Student: The target is the Tox-REase-7 domain-containing protein from Actinomycetes: MAGVRAAGTTGESLAGIVKNTTRIPSASGKAAYRIPDELNSSVLGEVKNVGSLGYSSQIRDFHTYAVTNDLEFVLYVRPSTVFRGQLAQLEKYGGVTRVDVPGL

The starting nanobody, numbered sequentially, is: QVKLQESGGGLVQPGGSLRLSCASSVPISSFRFMGWYRQAPGKQRELVAGIGSDGGTGYADSVKGRFTISRDDAKNTVFLQMNSLTTEDTAVYYCNAYYRRGGKIKYYWGQGTQVTVSS

Co-folded model of the target and the binder:
């Protein structure tokens, strides 16, 4: 069991991103709003410290916002994280940018 | 200027079929990916089907086995064949495509076409 991660703020530091506090609408309606970990004029980014990741309502909300606002959608994940389903397809064709973060 | 134009929406009974088309003003070989999104009133816009530049396809679980995405590069068109429709498929369907230019991703949307599944 290597790389058990501490709190989410540690993930942002390891990913090298400046933490965002700006809210975006939850298009899925599954939340009142979402707060992506990274949001600037070019990028919507999110740190996901998980072994497996699919196209959940949260990921869909982030992806949809990025596409409608001409942003790069970036996921910072473990090198070992497995993308599934539509998320794997999007990564294959460049619709999401995967960044592997050692130590997550 | 890149333009995407959807067609083929309409009113259909449950169990019926429709075929949507998304015509592009530029060669579709220029895009890395083309996809169909849908949005019901008050609901999220969701990616339901996508097709990559190499012809690889993917589908949302809710439509897998019923919808088929395909492309015809000679016609600059992507299609969505929708079979076994239910009222839950009622939505505006949007075509989306993207490529990269100068290292930056650029997205294009069509205007949408209404699909209504009702008795």
């Amino acid at each position: 069991m290597a790389g058990v991660r501490a709190a989410g703020t540690t993930g942002e530091s390891l990913a090298g991103i400046v933490k965002n506090t700006t809210r975006i609408p939850s298009a899925s309606g599954k939340a009142a709003y979402r707060i992506p970990d990274e949001l600037n004029s070019s990028v919507l980014g999110e740190v996901k410290n998980v072994g497996s990741l699919g196209y959940s309502s949260q990921i869909r909300d982030f992806h949809t916002y990025a596409v409608t606002n001409d942003l790069e959608f970036v996921l910072y994940v473990r090198p070992s994280t497995v993308f599934r389903g539509q998320l794997a397809q999007l990564e294959k064709y460049g619709g999401v940018t995967r960044v592997d973060v050692p130590g997550l | 200027q890149v333009k995407l134009q959807e067609s083929g929406g309409g009113l259909v009974q449950p169990g019926g079929s429709l075929r949507l088309s998304c015509a592009s003003s530029v060669p579709i070989s220029s895009f890395r990916f083309m996809g169909w999104y849908r949005q019901a009133p008050g609901k999220q816009r969701e990616l339901v089907a996508g097709i990559g530049s190499d012809g690889g396809t993917g589908y949302a679980d809710s439509v897998k086995g019923r919808f088929t995405i395909s492309r015809d590069d000679a016609k600059n068109t992507v299609f969505l064949q929708m079979n076994s429709l239910t009222t839950e498929d009622t939505a505006v369907y949007y075509c989306n495509a993207y490529y990269r230019r100068g290292g930056k991703i650029k997205y294009y949307w069509g205007q949408g076409t209404q699909v209504t599944v009702s008795s």

Tutor: All structures and outcomes here are computational predictions, with no assay behind them.

Student: What does G103S do to the binder's CDR3?

Tutor: Predicted affinity decreases. Gly103 has no lasting contact with the target, and serine only brushes the target's Glu72, so the contacts don't explain the drop. The starting design remains the reference.

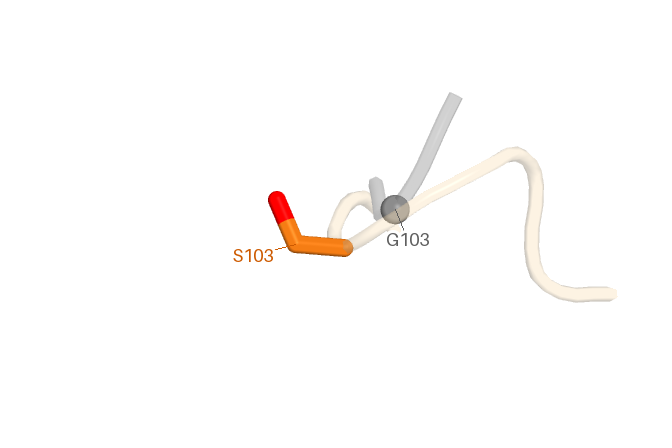
G103S is shown with no target residue near enough to draw; close-ups color old side chains gray, new ones orange and target residues blue. Each close-up shows one of several predicted models, with close polar atoms joined by dashes; the text goes by what most predictions agree on, which may be fewer bonds.

Student: What about G52A in CDR2 with N96Y in CDR3?

Tutor: This variant is far less likely to bind, by the model. The original residues just graze the target's Tyr93 and Val67, respectively, and the variant has no reliable pose. Both mutations add bulk, so crowding is possible, but neither can be singled out.

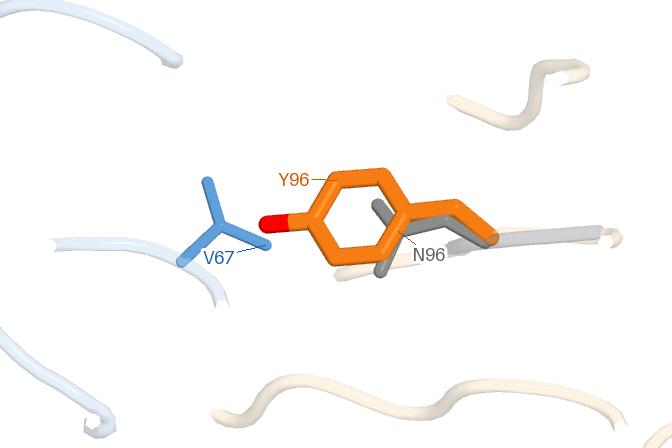
N96Y is shown beside target Val67, with the variant overlaid on the reference's pose.

Student: And G58L, in CDR2?

Tutor: It scores above the starting design and becomes the reference. Glycine skims the target's Gln89, while leucine also reaches Gln86, both lightly. Elsewhere, binder Phe33 loses packing and framework contacts shift, so no single interaction clearly explains the gain.

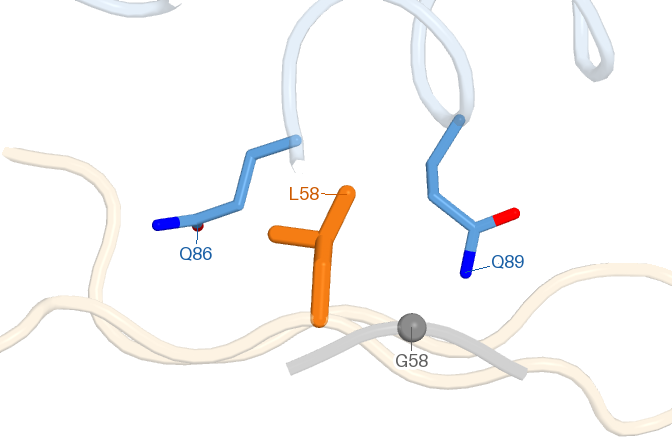
G58L is shown with target Gln86 and Gln89.

Student: How does L58S fare with Y98M and G103S, both in CDR3?

Tutor: Predicted affinity increases, and all three carry forward. Ser58 nestles against the target's helical Gln86 and Gln89, hydrogen-bonding to Gln89 through both backbone and side chain. A small hydroxyl plausibly suits these polar neighbors. Met98 gives up tyrosine's hydrogen bonds to the backbone of target Tyr93 and Gly95, but still lies against Gly94 and Gly95. Ser103 again brushes Glu72. Binder Arg32 also gains a hydrogen bond to Tyr93's backbone, and binder Glu46 a salt bridge with target Arg60. This variant alone can't divide the credit.

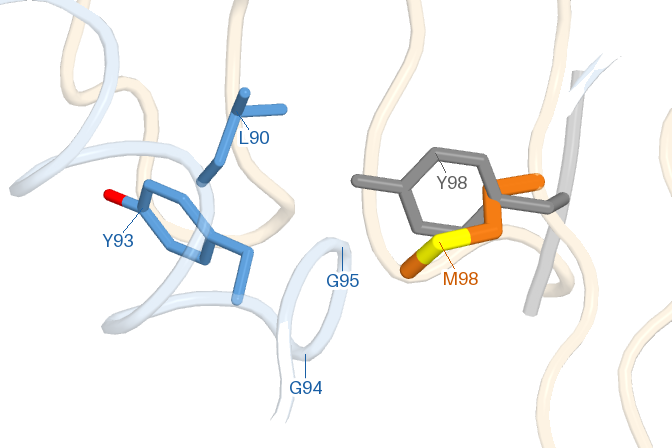
Y98M is shown with target Leu90, Tyr93, Gly94 and Gly95.

Student: What happens with R32K and F33L in CDR1?

Tutor: The pair scores below the reference. Lys32 rests on the target's Tyr93 but lacks arginine's hydrogen bond to its backbone. Phe33 packs against target Gln89, Leu90 and Tyr93, whereas the smaller leucine makes only glancing contacts. Either loss could matter.

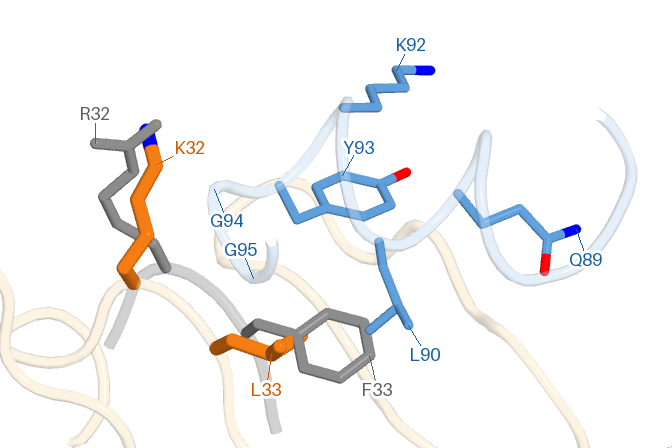
F33L and R32K are shown with target Gln89, Leu90, Lys92 and Tyr93.

Student: Suppose we combine G56S in CDR2 with S103G and I105A in CDR3?

Tutor: Predicted affinity falls sharply. Gly56's backbone hydrogen-bonds to the target's Gln89 and Tyr93; serine keeps the former and reaches Tyr93 with its side chain instead. Position 103 stays peripheral. Ala105 trades isoleucine's packing on target Leu71 for a backbone hydrogen bond to Glu72. Binder Lys106 loses its salt bridge to target Asp70, and binder Arg100 its bond to target Thr97, suggesting a loosened CDR3.

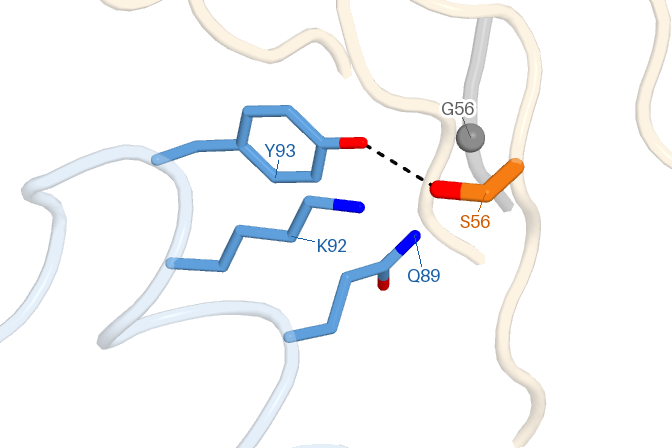
G56S is shown with target Gln89, Lys92 and Tyr93.

Student: And S53M with G56F, both in CDR2?

Tutor: The model makes binding much less likely. Met53, like serine, hardly meets the target's Tyr93. Phe56 leans on target Gln89 but loses the backbone bond to Tyr93, as does binder Arg32 with its bond to Tyr93's backbone. A ring may keep this loop from sitting close to the helix.

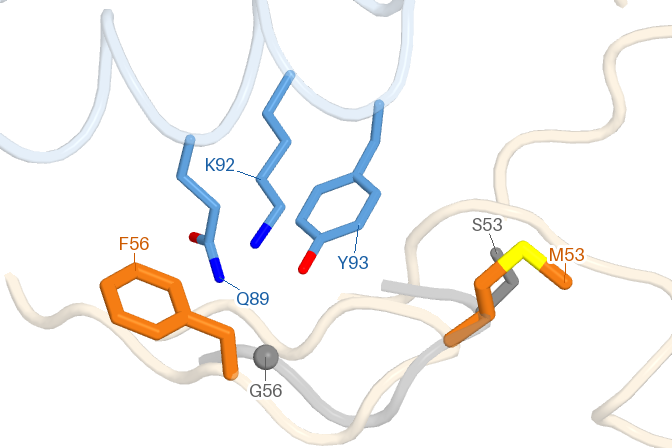
G56F and S53M are shown with target Gln89, Lys92 and Tyr93.

Student: What does M98Y do by itself?

Tutor: It scores far below the reference. Tyrosine regains its hydrogen bonds to the backbone of target Tyr93 and Gly95, and adds packing on Tyr93. However, binder Arg32 and Gly56 lose their bonds to Tyr93. Flexible methionine probably fits against the target's Gly94 and Gly95 without disturbing its neighbors, which a rigid ring may not manage.

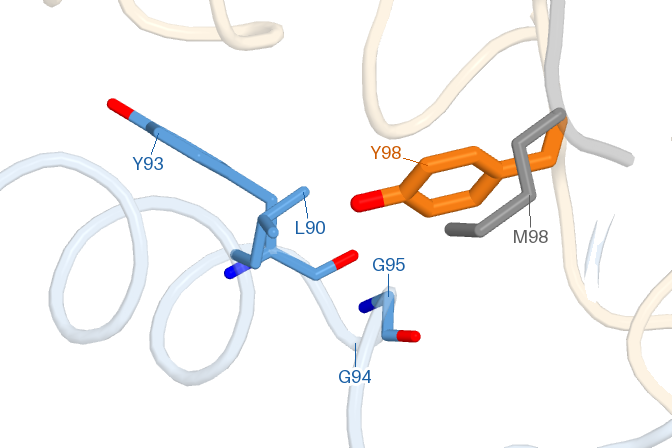
M98Y is shown with target Leu90, Tyr93, Gly94 and Gly95.

Student: How about I51V in CDR2, with K106F and Y107L in CDR3?

Tutor: Predicted affinity drops steeply, and the model settles on no dependable pose. In the reference, Ile51 only skims the target's Gln89, but Lys106 pairs with Asp70, and Tyr107 covers Val67 while its backbone bonds to Asp70. Phenylalanine can't form that salt bridge and leucine has less surface to offer, so the CDR3 mutations are the likelier causes.

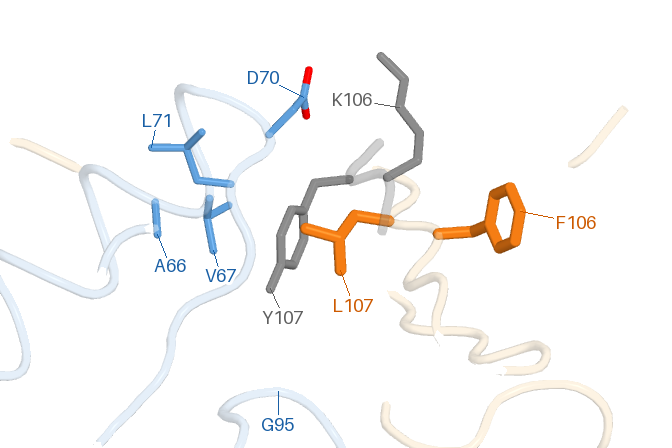
Y107L and K106F are shown with target Val67, Asp70 and Leu71.

Student: What comes of S53W, G56L and T57I, all in CDR2?

Tutor: This variant is much less likely to bind, by the model. Trp53 gains packing on the target's Tyr93 and Leu56 on Lys92, while Ile57, like threonine, grazes Gln89. Yet binder positions 32 and 56 again lose their hydrogen bonds to Tyr93. Extra hydrophobic contact apparently doesn't compensate.

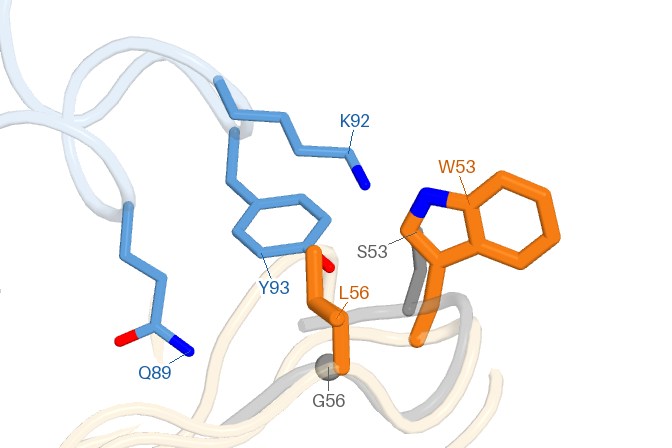
G56L and S53W are shown with target Gln89, Lys92 and Tyr93.

Student: And D54E in CDR2 with I105K in CDR3?

Tutor: There is a large decrease in predicted affinity. Asp54 forms a salt bridge with the target's Lys92 and both packs against and hydrogen-bonds to Tyr93. Glutamate has the same charge but holds no stable contact, so length seems to matter. Lys105 leaves target Leu71 for Glu72 and Gly94's backbone, while binder Arg100 loses its salt bridge to Glu72.

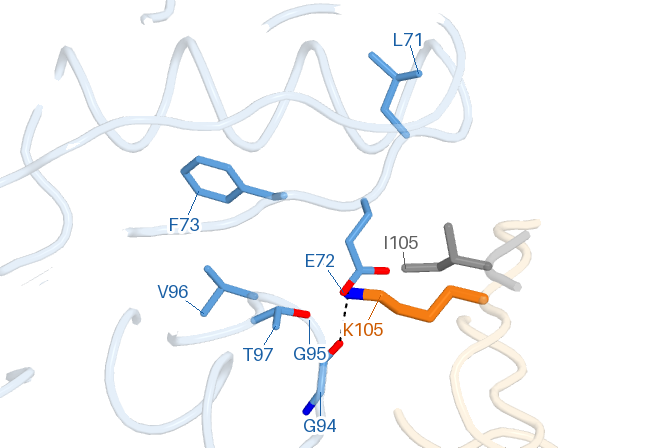
I105K is shown with target Leu71, Glu72, Gly94 and Thr97.

Student: What about F33L together with I105V?

Tutor: The pair scores above the reference and replaces it. Leu33 keeps only the packing on target Tyr93. Val105 retains target Leu71 and adds Glu72, so a compact hydrophobic side chain may fit well where that loop meets the strand. Neither mutation is isolated, but phenylalanine at 33 looks dispensable, casting more suspicion on R32K in the earlier pair.

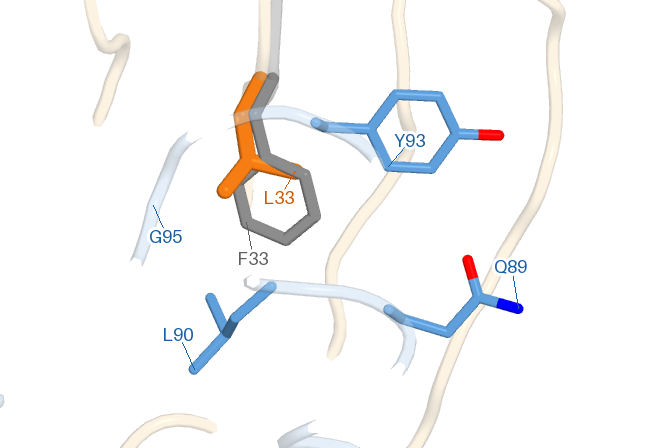
F33L is shown with target Gln89, Leu90, Tyr93 and Gly95.

Student: How do L33I and M98Y compare with that?

Tutor: They score far below it. Ile33 meets the target's Tyr93 as leucine does. Tyr98 adds a hydrogen bond to target Gly94's backbone, but binder Arg100 stops packing there. This agrees with M98Y alone, though isoleucine may contribute.

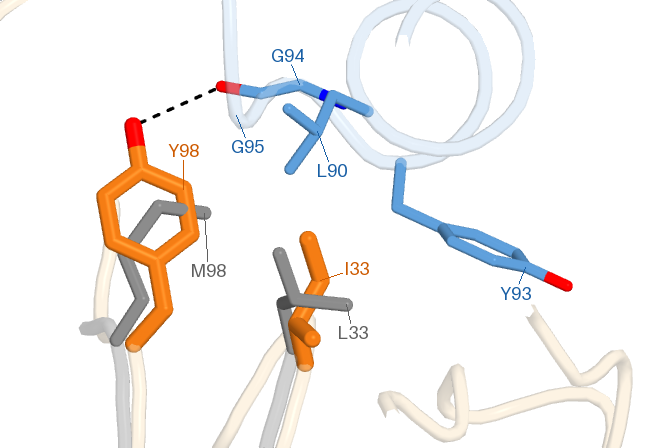
M98Y and L33I are shown with target Leu90, Tyr93, Gly94 and Gly95.

Student: And G56F with S103M?

Tutor: Binding becomes far less likely, by the model. Met103 stays at the fringe of target Glu72. Phe56 packs against target Gln89 and Tyr93 but forfeits glycine's backbone bond to Tyr93. Binder Arg32 loses its hydrogen bond and Glu46 its salt bridge, again suggesting little room at 56.

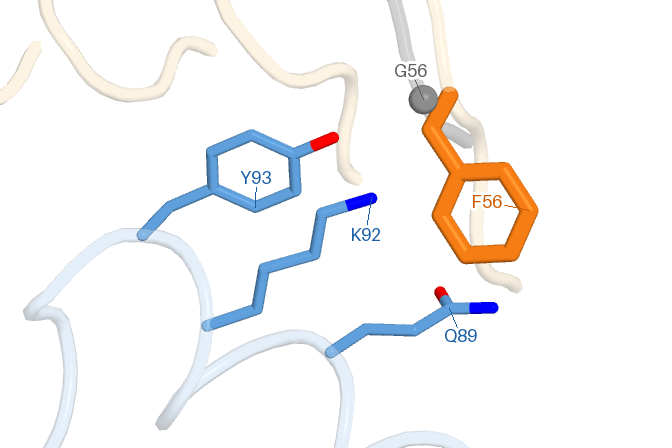
G56F is shown with target Gln89, Lys92 and Tyr93.

Student: What does S58T do?

Tutor: Predicted affinity decreases. Threonine sits against the target's Gln86 and Gln89 just as serine does, and binder Arg100 loses packing on target Glu72. The local contacts give no clear reason.

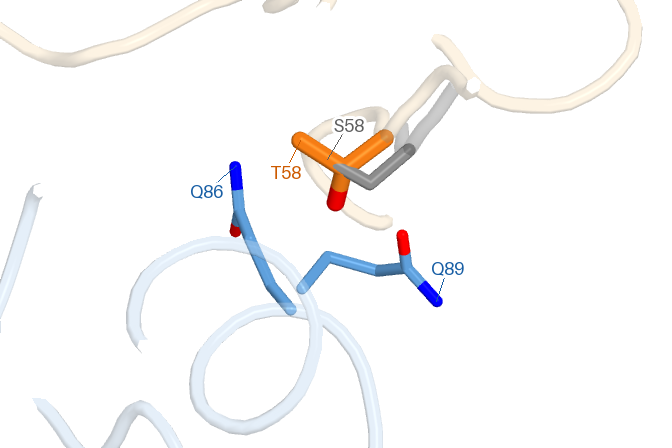
S58T is shown with target Gln86 and Gln89.

Student: And V105K?

Tutor: It scores below the reference. Lysine swaps valine's packing on target Leu71 and Glu72 for a salt bridge to Glu72 and a hydrogen bond to Gly94's backbone. Binder Arg100 already uses both partners, and now loses its packing on them and its bond to target Thr97. The two cations probably compete, as they seem to with I105K.

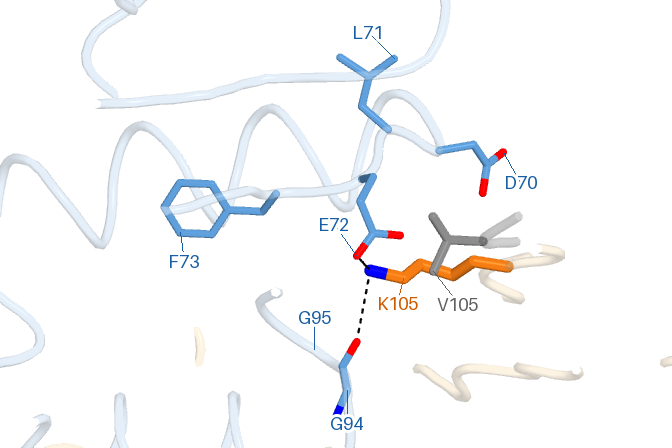
V105K is shown with target Leu71, Glu72 and Gly94.

Student: Which design is best overall?

Tutor: The one carrying F33L, G58S, Y98M, G103S and I105V. It scores far above the start, with a confidently predicted interface: QVKLQESGGGLVQPGGSLRLSCASSVPISSFRLMGWYRQAPGKQRELVAGIGSDGGTSYADSVKGRFTISRDDAKNTVFLQMNSLTTEDTAVYYCNAMYRRGSKVKYYWGQGTQVTVSS

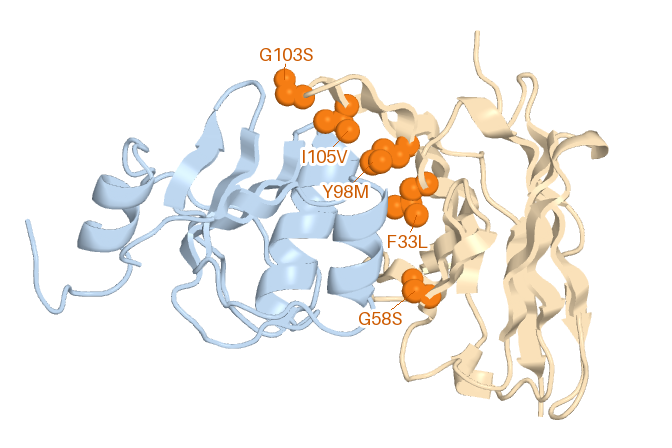
The final complex shows the target in pale blue, the binder in pale orange and the mutated side chains as orange spheres.

Student: What does this target want from a binder?

Tutor: The predictions favor a close fit around the target's Tyr93, made by binder Arg32, Leu33, Gly56 and Asp54, whose short acidic side chain also pairs with target Lys92. They favor small, polar Ser58 against the target's glutamines and flexible Met98 against its glycines.

In CDR3, the preferred arrangement has cationic Arg100 and Lys106 facing target Glu72 and Asp70, with compact, hydrophobic Val105 on Leu71. Aromatic Tyr107 and framework Trp109 cover target Val67, and framework Glu46 pairs with target Arg60.

The predictions argue against tyrosine at 98, threonine at 58 and lysine at 105. Replacing Arg32, Asp54, Gly56, Lys106 or Tyr107 also looks unfavorable, though those were only changed in combinations. A new contact tends not to help when it costs neighboring residues theirs.